# A nanobody against nucleoside 2-deoxyribosyltransferase

The target is a bacterial nucleoside 2-deoxyribosyltransferase, an enzyme that moves deoxyribose between nucleobases. Its site comprises two helices and a short loop.

Target sequence: MKIYLAGPLFSDSERAWLAGMKRQMEYISPDITVIWPYDLIPRDHPEAHDRRKIFELCRSHLDEVDVLVCVLDGPQVDDGTAWEIGYFYSKYANRLPVIGIRTDFRSAGETEHSVVNAMIECSCSKIVHSSNELLTALAHLSLA

Starting nanobody (VHH): EVQLVESGGGLVQAGGSLRLSCVASGITINDEGYAWYRQPPGNERDWVATIVFETLIYADSVKGRFTVSRDNAKNTLYLQMNSLEPEDTATYYCWDREENIWGQGTLVTVSS

Predicted structure:
């Protein structure tokens, strides 16, 4: 099972947390592969600064995965993550899951009744609130 | 040589209990990812349980009956199997994610 891991990559803490999450997801089963955009091009490679190449590589991998996992933490969802959700939802949400994870206790929705923006919230098949809930959901998708 | 060796399998009556052990050699059991799988006779290998850091994850068919744990001092993973049923009959394997290695398996037979 191929998983695309979408999330913000701007701070050391964001990158460290996503790297740990990728490892935990891969530890569920030998048949799980996690595509994480940060890993796709080495940081010292000339292509790491080619915005068109980065875009094309990420988009092509979104067409090849079985599950989109997206981090929804922050005062608002990361714009790159939101684009990836919209792309994947429009093409695949009728048959492939979009799993959001929000560990942030702060609300980022437009109303008192929403966790995040409605376009993002309604694009997710499921929203989980911990690493344990995420790993459990993925195990049941991969191994059931 | 890096090896995982399962033990503790055997014949048990339905409703009984067994504790399986997986002893690692050539590597040290740590806080990373390990799993138990089982292969029923004539079937493919099925996932049973995973331990990743502090997270314990179980297949629905064994949840509440089986418990996975590790003892880092003994370099050993455990699978405690309670309330055993005939459908639990299988060869049980442990798996190390980092090394991508499997044990040789231990047979569990549950009679009705």
């Amino acid at each position: 099972m191929k998983i695309y891991l979408a999330g913000p990559l701007f701070s050391d803490s964001e990158r460290a947390w996503l790297a740990g999450m990728k490892r935990q997801m891969e530890y569920i089963s030998p048949d799980i592969t996690v595509i994480w955009p940060y890993d796709l091009i080495p940081r010292d490679h000339p292509e790491a600064h080619d915005r068109r190449k980065i875009f094309e590589l990420c988009r092509s991998h979104l067409d090849e995965v079985d599950v989109l996992v997206c981090v929804l933490d922050g005062p608002q969802v990361d714009d790159g993550t939101a684009w990836e959700i919209g792309y994947f939802y429009s093409k695949y949400a009728n048959r492939l899951p979009v799993i959001g994870i929000r560990t942030d206790f702060r609300s980022a929705g437009e109303t008192e009744h929403s966790v995040v923006n409605a376009m993002i919230e309604c694009s997710c098949s499921k929203i989980v609130h911990s690493s344990n809930e995420l790993l459990t959901a993925l195990a049941h998708l991969s191994l059931a | 040589e890096v090896q995982l060796v399962e033990s503790g399998g055997g014949l048990v009556q339905a409703g009984g209990s067994l504790r399986l052990s997986c002893v690692a050699s050539g590597i040290t059991i740590n806080d990373e990812g390990y799993a138990w799988y089982r292969q029923p006779p004539g079937n493919e290998r099925d996932w049973v349980a995973t331990i990743v850091f502090e997270t314990l994850i179980y297949a629905d068919s064994v949840k509440g009956r089986f418990t996975v744990s590790r003892d880092n001092a003994k370099n050993t993973l455990y699978l405690q199997m309670n309330s055993l049923e005939p459908e639990d009959t299988a060869t049980y394997y442990c798996w190390d994610r980092e090394e991508n290695i499997w044990g040789q398996g231990t047979l569990v037979t549950v009679s009705s």

Numbering is sequential along each chain, without an antibody scheme. On the target, one helix contributes residues from Gly20 to Ile28, the loop Ser29 and Pro30, and the other helix residues from Ser131 to Leu143. All structures and binding effects here are computed, not measured. Each trial mutates the parent, meaning the best binder so far.

## The CDRs facing the two helices

Trial 1 builds G33N from the starting design, and the variant is predicted to be the weaker binder. Gly33, in CDR1, only grazes the target's Tyr27, and with asparagine the binder finds no reliable placement. There may be little room for a side chain here.

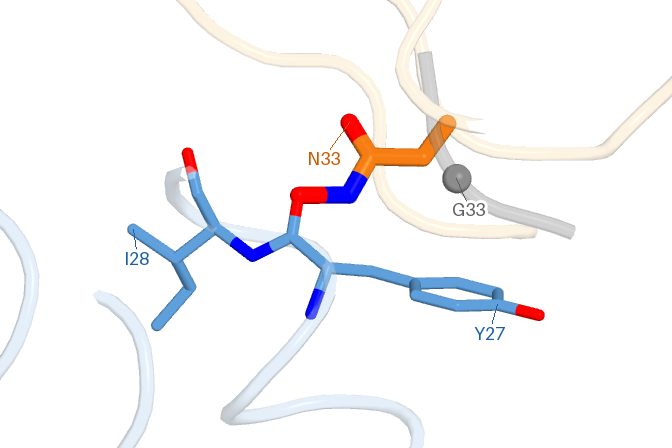
G33N near the target's Tyr27 and Ile28, with the old side chain gray, the new one orange and target residues blue. Dashes in these pictures mark polar contacts in a single prediction; only those that persist from model to model count as bonds in the text.

Computationally, the binder carrying R97G in trial 2 compares very favorably with the parent, and replaces it. Arg97, in CDR3, hydrogen-bonds to the backbone of the target's Glu26 and packs against Glu26 and Tyr27, whereas glycine scarcely reaches Tyr27. The binder's Glu32 loses its hydrogen bond to Tyr27, but its Trp95 now packs on that ring. Removing the long side chain probably lets the surfaces settle together, outweighing the lost bonds.

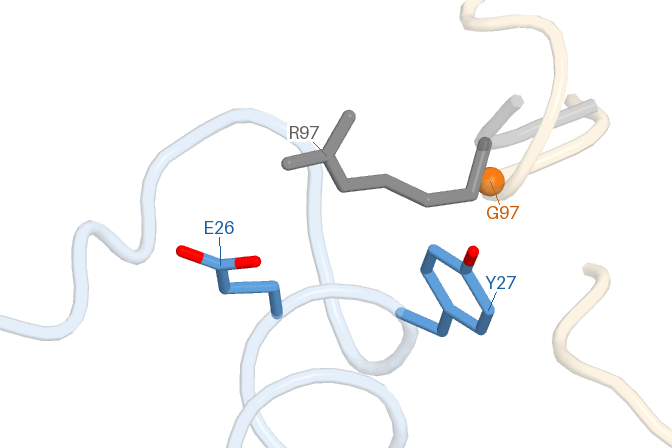
R97G beside the target's Glu26 and Tyr27.

In trial 3, T55L is expected to make the binder less potent than the parent. Threonine and leucine at this CDR2 position both rest on the target's Asn132 and Leu135, and the binder's Trp47 gains contact with the target's His140. The contacts do not explain the decline.

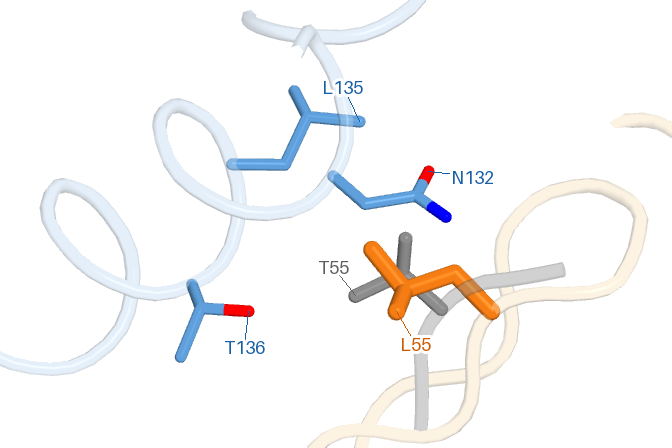
T55L with the target's Asn132, Leu135 and Thr136.

## CDR3 at the helix end and loop

The W95I variant of trial 4 is predicted to be much the weaker binder. The binder's Trp95 spans the target's Tyr27, Ser29 and Pro30, and isoleucine leaves no dependable model of the complex. A small branched side chain presumably cannot cover what the flat indole does.

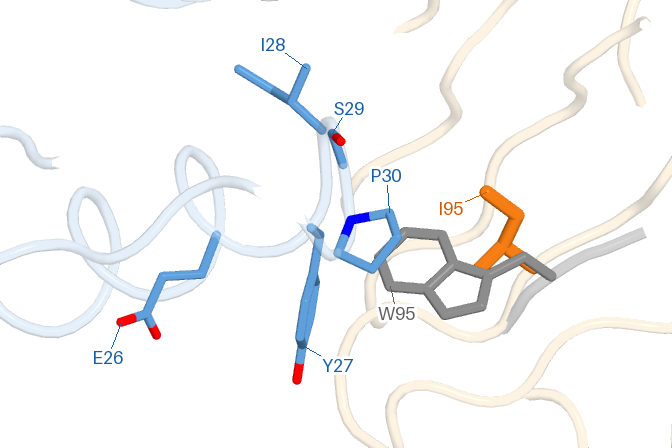
W95I against the target's Glu26 through Pro30.

In trial 5, the computed binding of G97L compares very unfavorably with the parent. The binder's Gly97 just brushes the target's Tyr27, and with leucine the docking becomes uncertain. As arginine also does worse than glycine, bulk seems unwelcome here, whether charged or greasy.

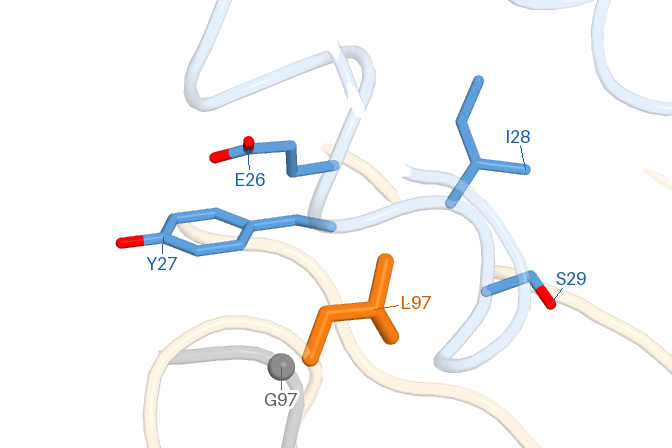
G97L laid onto the parent's pose, beside the target's Glu26 through Ser29.

## The face around the target's Gln24 and Tyr27

Trial 6 introduces V52A, which is expected to make the binder far more potent and joins R97G in the new parent. Val52, in CDR2, packs against the target's Gln24, Tyr27 and Leu135. Alanine gives up Leu135, keeps the others and adds a backbone hydrogen bond to Gln24, suggesting that the smaller residue lets CDR2 draw closer to the helix.

The neighbors shift too. The binder's Glu32 regains its hydrogen bond to the target's Tyr27, and its Phe53 reaches the target's Gly20. The binder's Tyr37 bonds to the backbone of the target's Ile28 as Thr50 lets go of that residue, and the binder's Ile57 leaves the target's Ala139.

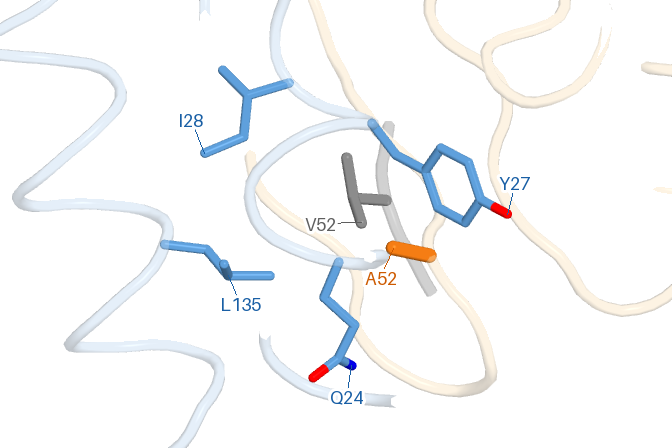
V52A among the target's Gln24, Tyr27, Ile28 and Leu135.

Built from this parent, the E98R variant of trial 7 is predicted to bind much more weakly. Glu98, in CDR3, lies against the target's Tyr27, which arginine hardly meets. Despite new contacts elsewhere, CDR2 loses the Ala52 bond to the target's Gln24 and its packing on the target's Gly20 and Thr136. The longer, oppositely charged side chain may shift the whole binder.

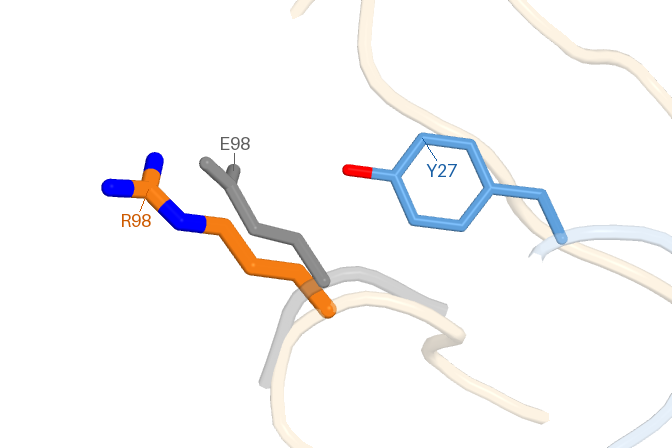
E98R next to the target's Tyr27.

Computationally, F53K in trial 8 fares far worse than the parent. Phe53, in CDR2, covers the target's Gly20, Arg23 and Gln24, while lysine holds no lasting contact. The binder's Ala52 also slips off the target's Tyr27. A ring likely suits the flat patch that a helical glycine exposes, and Arg23 may repel lysine.

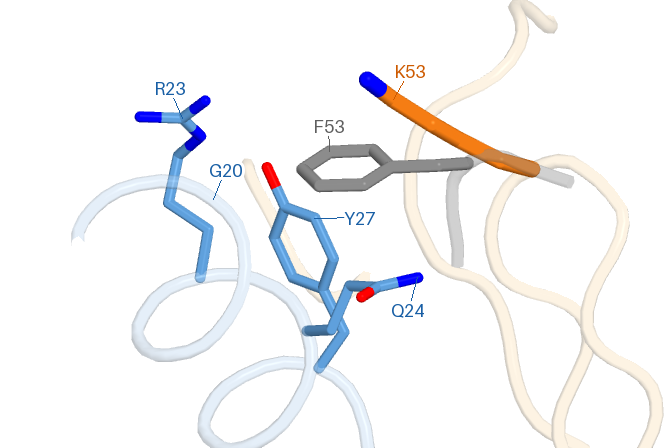
F53K with the target's Gly20, Arg23, Gln24 and Tyr27.

Trial 9 applies G33N to the current parent, and is expected to leave it far less potent. Once more, glycine's light touch on the target's Tyr27 gives way to an unresolved binding mode. The mutations at binder positions 52 and 97 do not appear to make room for asparagine.

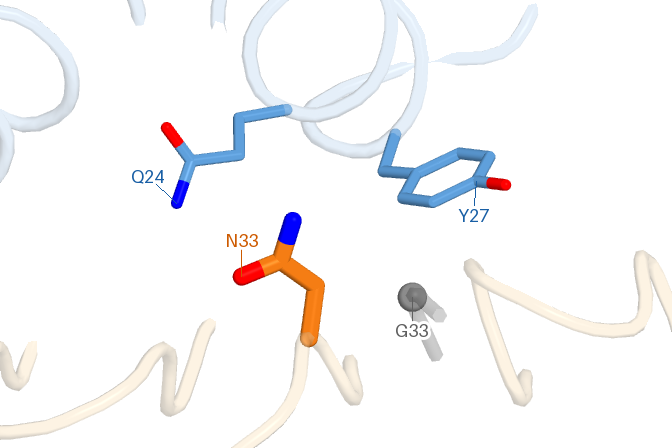
G33N near the target's Gln24 and Tyr27.

The F53G variant of trial 10 is predicted to be the weaker binder by a wide margin. Glycine keeps none of the ring's contacts, and the binder's Ala52 detaches from the target's Gln24 and Tyr27. Since glycine is uncharged, the missing ring is the likelier common cause for both mutations here, with Phe53 apparently steadying its neighbor.

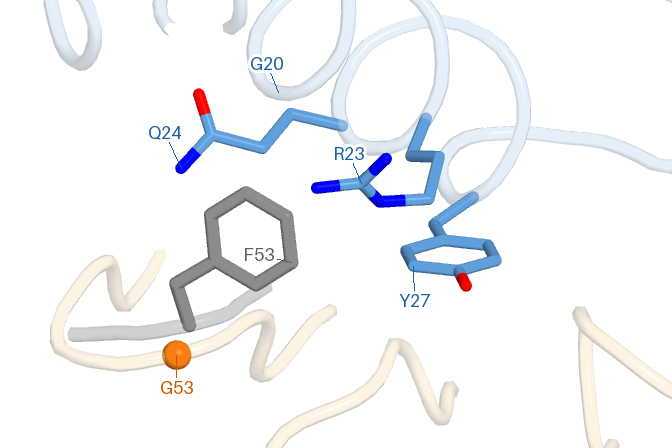
F53G with the target's Gly20, Arg23, Gln24 and Tyr27.

## The rim around the target's Arg23 and Tyr27

In trial 11, modelled binding with E32D compares very poorly with the parent. Glu32, in CDR1, forms a salt bridge with the target's Arg23 and both packs on and hydrogen-bonds to Tyr27. Aspartate retains the bridge and packing but not the hydrogen bond, and CDR2 loses some of its hold on the target's Arg23 and Gln24. Charge alone seems insufficient without glutamate's reach.

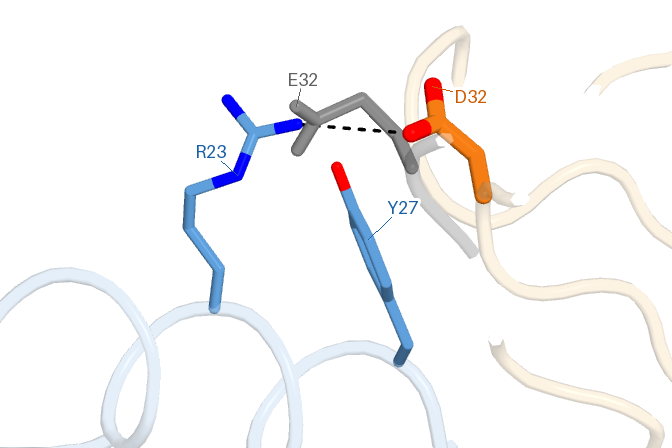
E32D beside the target's Arg23 and Tyr27.

T50F, in trial 12, is expected to cut binding potency sharply. Thr50, in CDR2, sits against the target's Tyr27, and with phenylalanine no convincing complex emerges. The large ring probably crowds a space that is already filled.

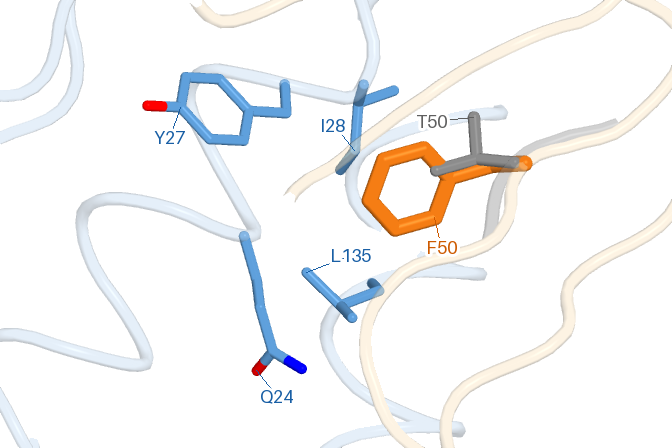
T50F among the target's Gln24, Tyr27, Ile28 and Leu135.

Trial 13 builds G33S, predicted to be a much weaker binder than the parent. Like asparagine, serine in place of the binder's Gly33 leaves the orientation on the target in doubt. Either even a small side chain crowds the target's Tyr27, or CDR1 needs a backbone shape that favors glycine.

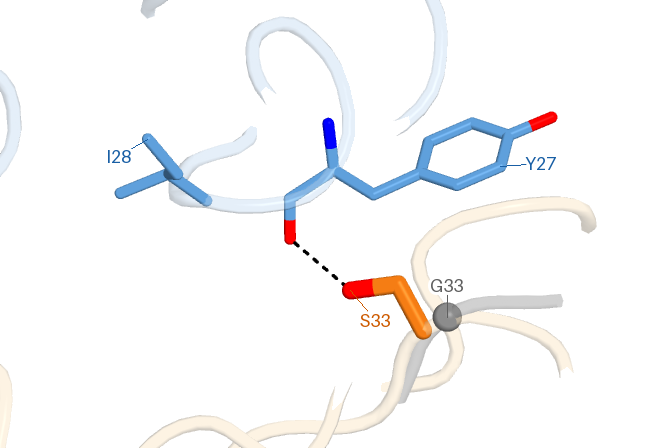
G33S near the target's Tyr27 and Ile28.

Computationally, E32I in trial 14 falls far short of the parent. Isoleucine still packs on the target's Tyr27 but cannot form glutamate's hydrogen bond or its salt bridge with Arg23. CDR2 also loosens, losing among other contacts the Leu56 backbone bond to the target's Asn132. Together with E32D, this suggests the position needs an acid long enough to serve both partners.

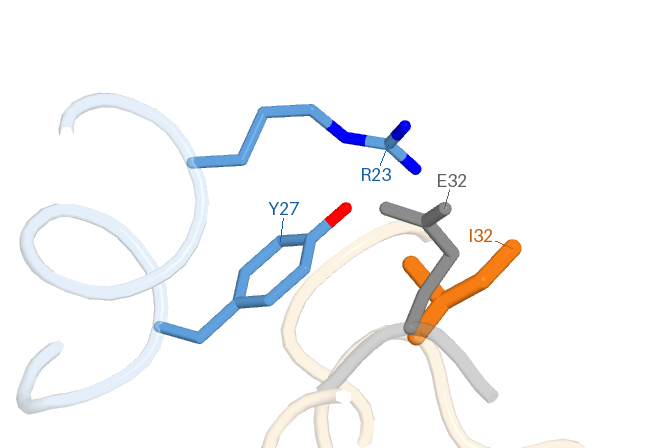
E32I beside the target's Arg23 and Tyr27.

In trial 15, E98I is expected to render the binder less potent than the parent. Isoleucine packs on the target's Tyr27 as glutamate does, and the binder's Phe53 also gains contact with that ring. Retained packing may be why the cost is smaller than with arginine, but the contacts do not show why glutamate is preferred.

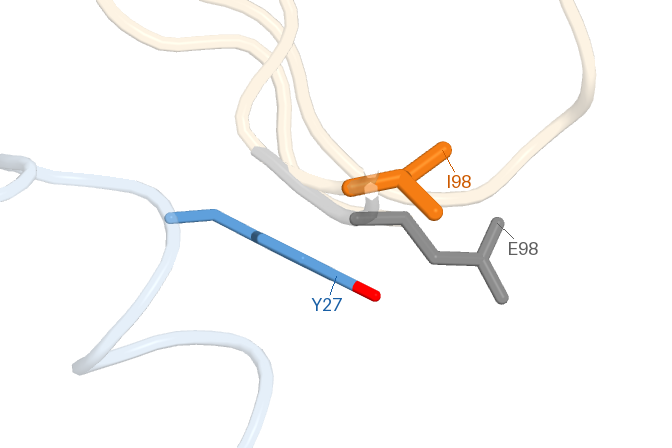
E98I next to the target's Tyr27.

## CDR2 between the helices

The I57E variant of trial 16 is predicted to bind far more weakly than the parent. The binder's Ile57 bridges both target helices, touching Ile28, Asn132, Leu135 and Thr136, and glutamate yields no trustworthy placement. Burying a charge against the target's Ile28 and Leu135 is probably costly.

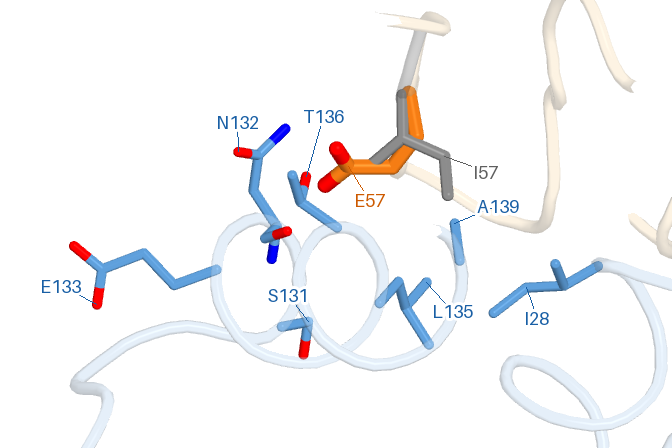
I57E laid onto the parent's pose, with the target's Ile28, Ser131, Asn132, Glu133, Leu135, Thr136 and Ala139.

## What the target wants

The best design carries V52A and R97G. It is predicted to bind far better than the starting nanobody, with a confidently modelled interface.

Final sequence: EVQLVESGGGLVQAGGSLRLSCVASGITINDEGYAWYRQPPGNERDWVATIAFETLIYADSVKGRFTVSRDNAKNTLYLQMNSLEPEDTATYYCWDGEENIWGQGTLVTVSS

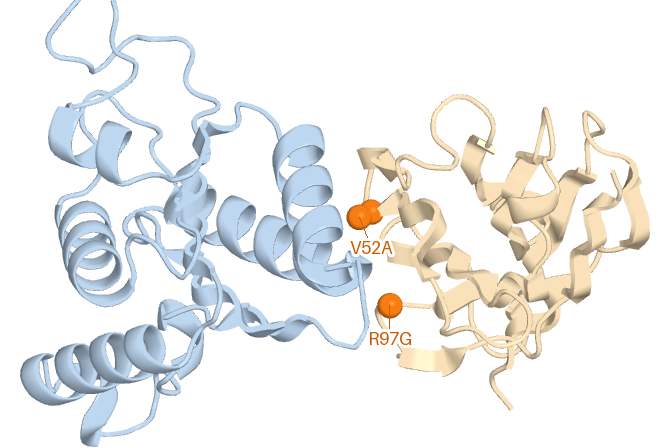
The final complex, with the target pale blue, the binder pale orange and the side chains that differ from the start as orange spheres.

The predictions favor a close fit around the target's Tyr27, with small residues at binder positions 33 (glycine), 50 (threonine), 52 (alanine) and 97 (glycine). Larger side chains do worse at each.

Around that snug center, they favor aromatic cover from the binder's Phe53, over the target's Gly20, Arg23 and Gln24, and from its Trp95, over the target's Tyr27, Ser29 and Pro30. Binder position 32 calls for glutamate, reaching both Arg23 and Tyr27, and position 57 for a hydrophobic residue between the helices. Threonine at 55 and glutamate at 98 are preferred to the alternatives tried, for less clear reasons. Framework residues Tyr37, Trp47, Asp60 and Trp102 also contact the target but are untested.

The changes to avoid, on these predictions, are adding bulk near the target's Tyr27, removing either aromatic ring, shortening or neutralizing the binder's Glu32, and placing a charge at binder position 57.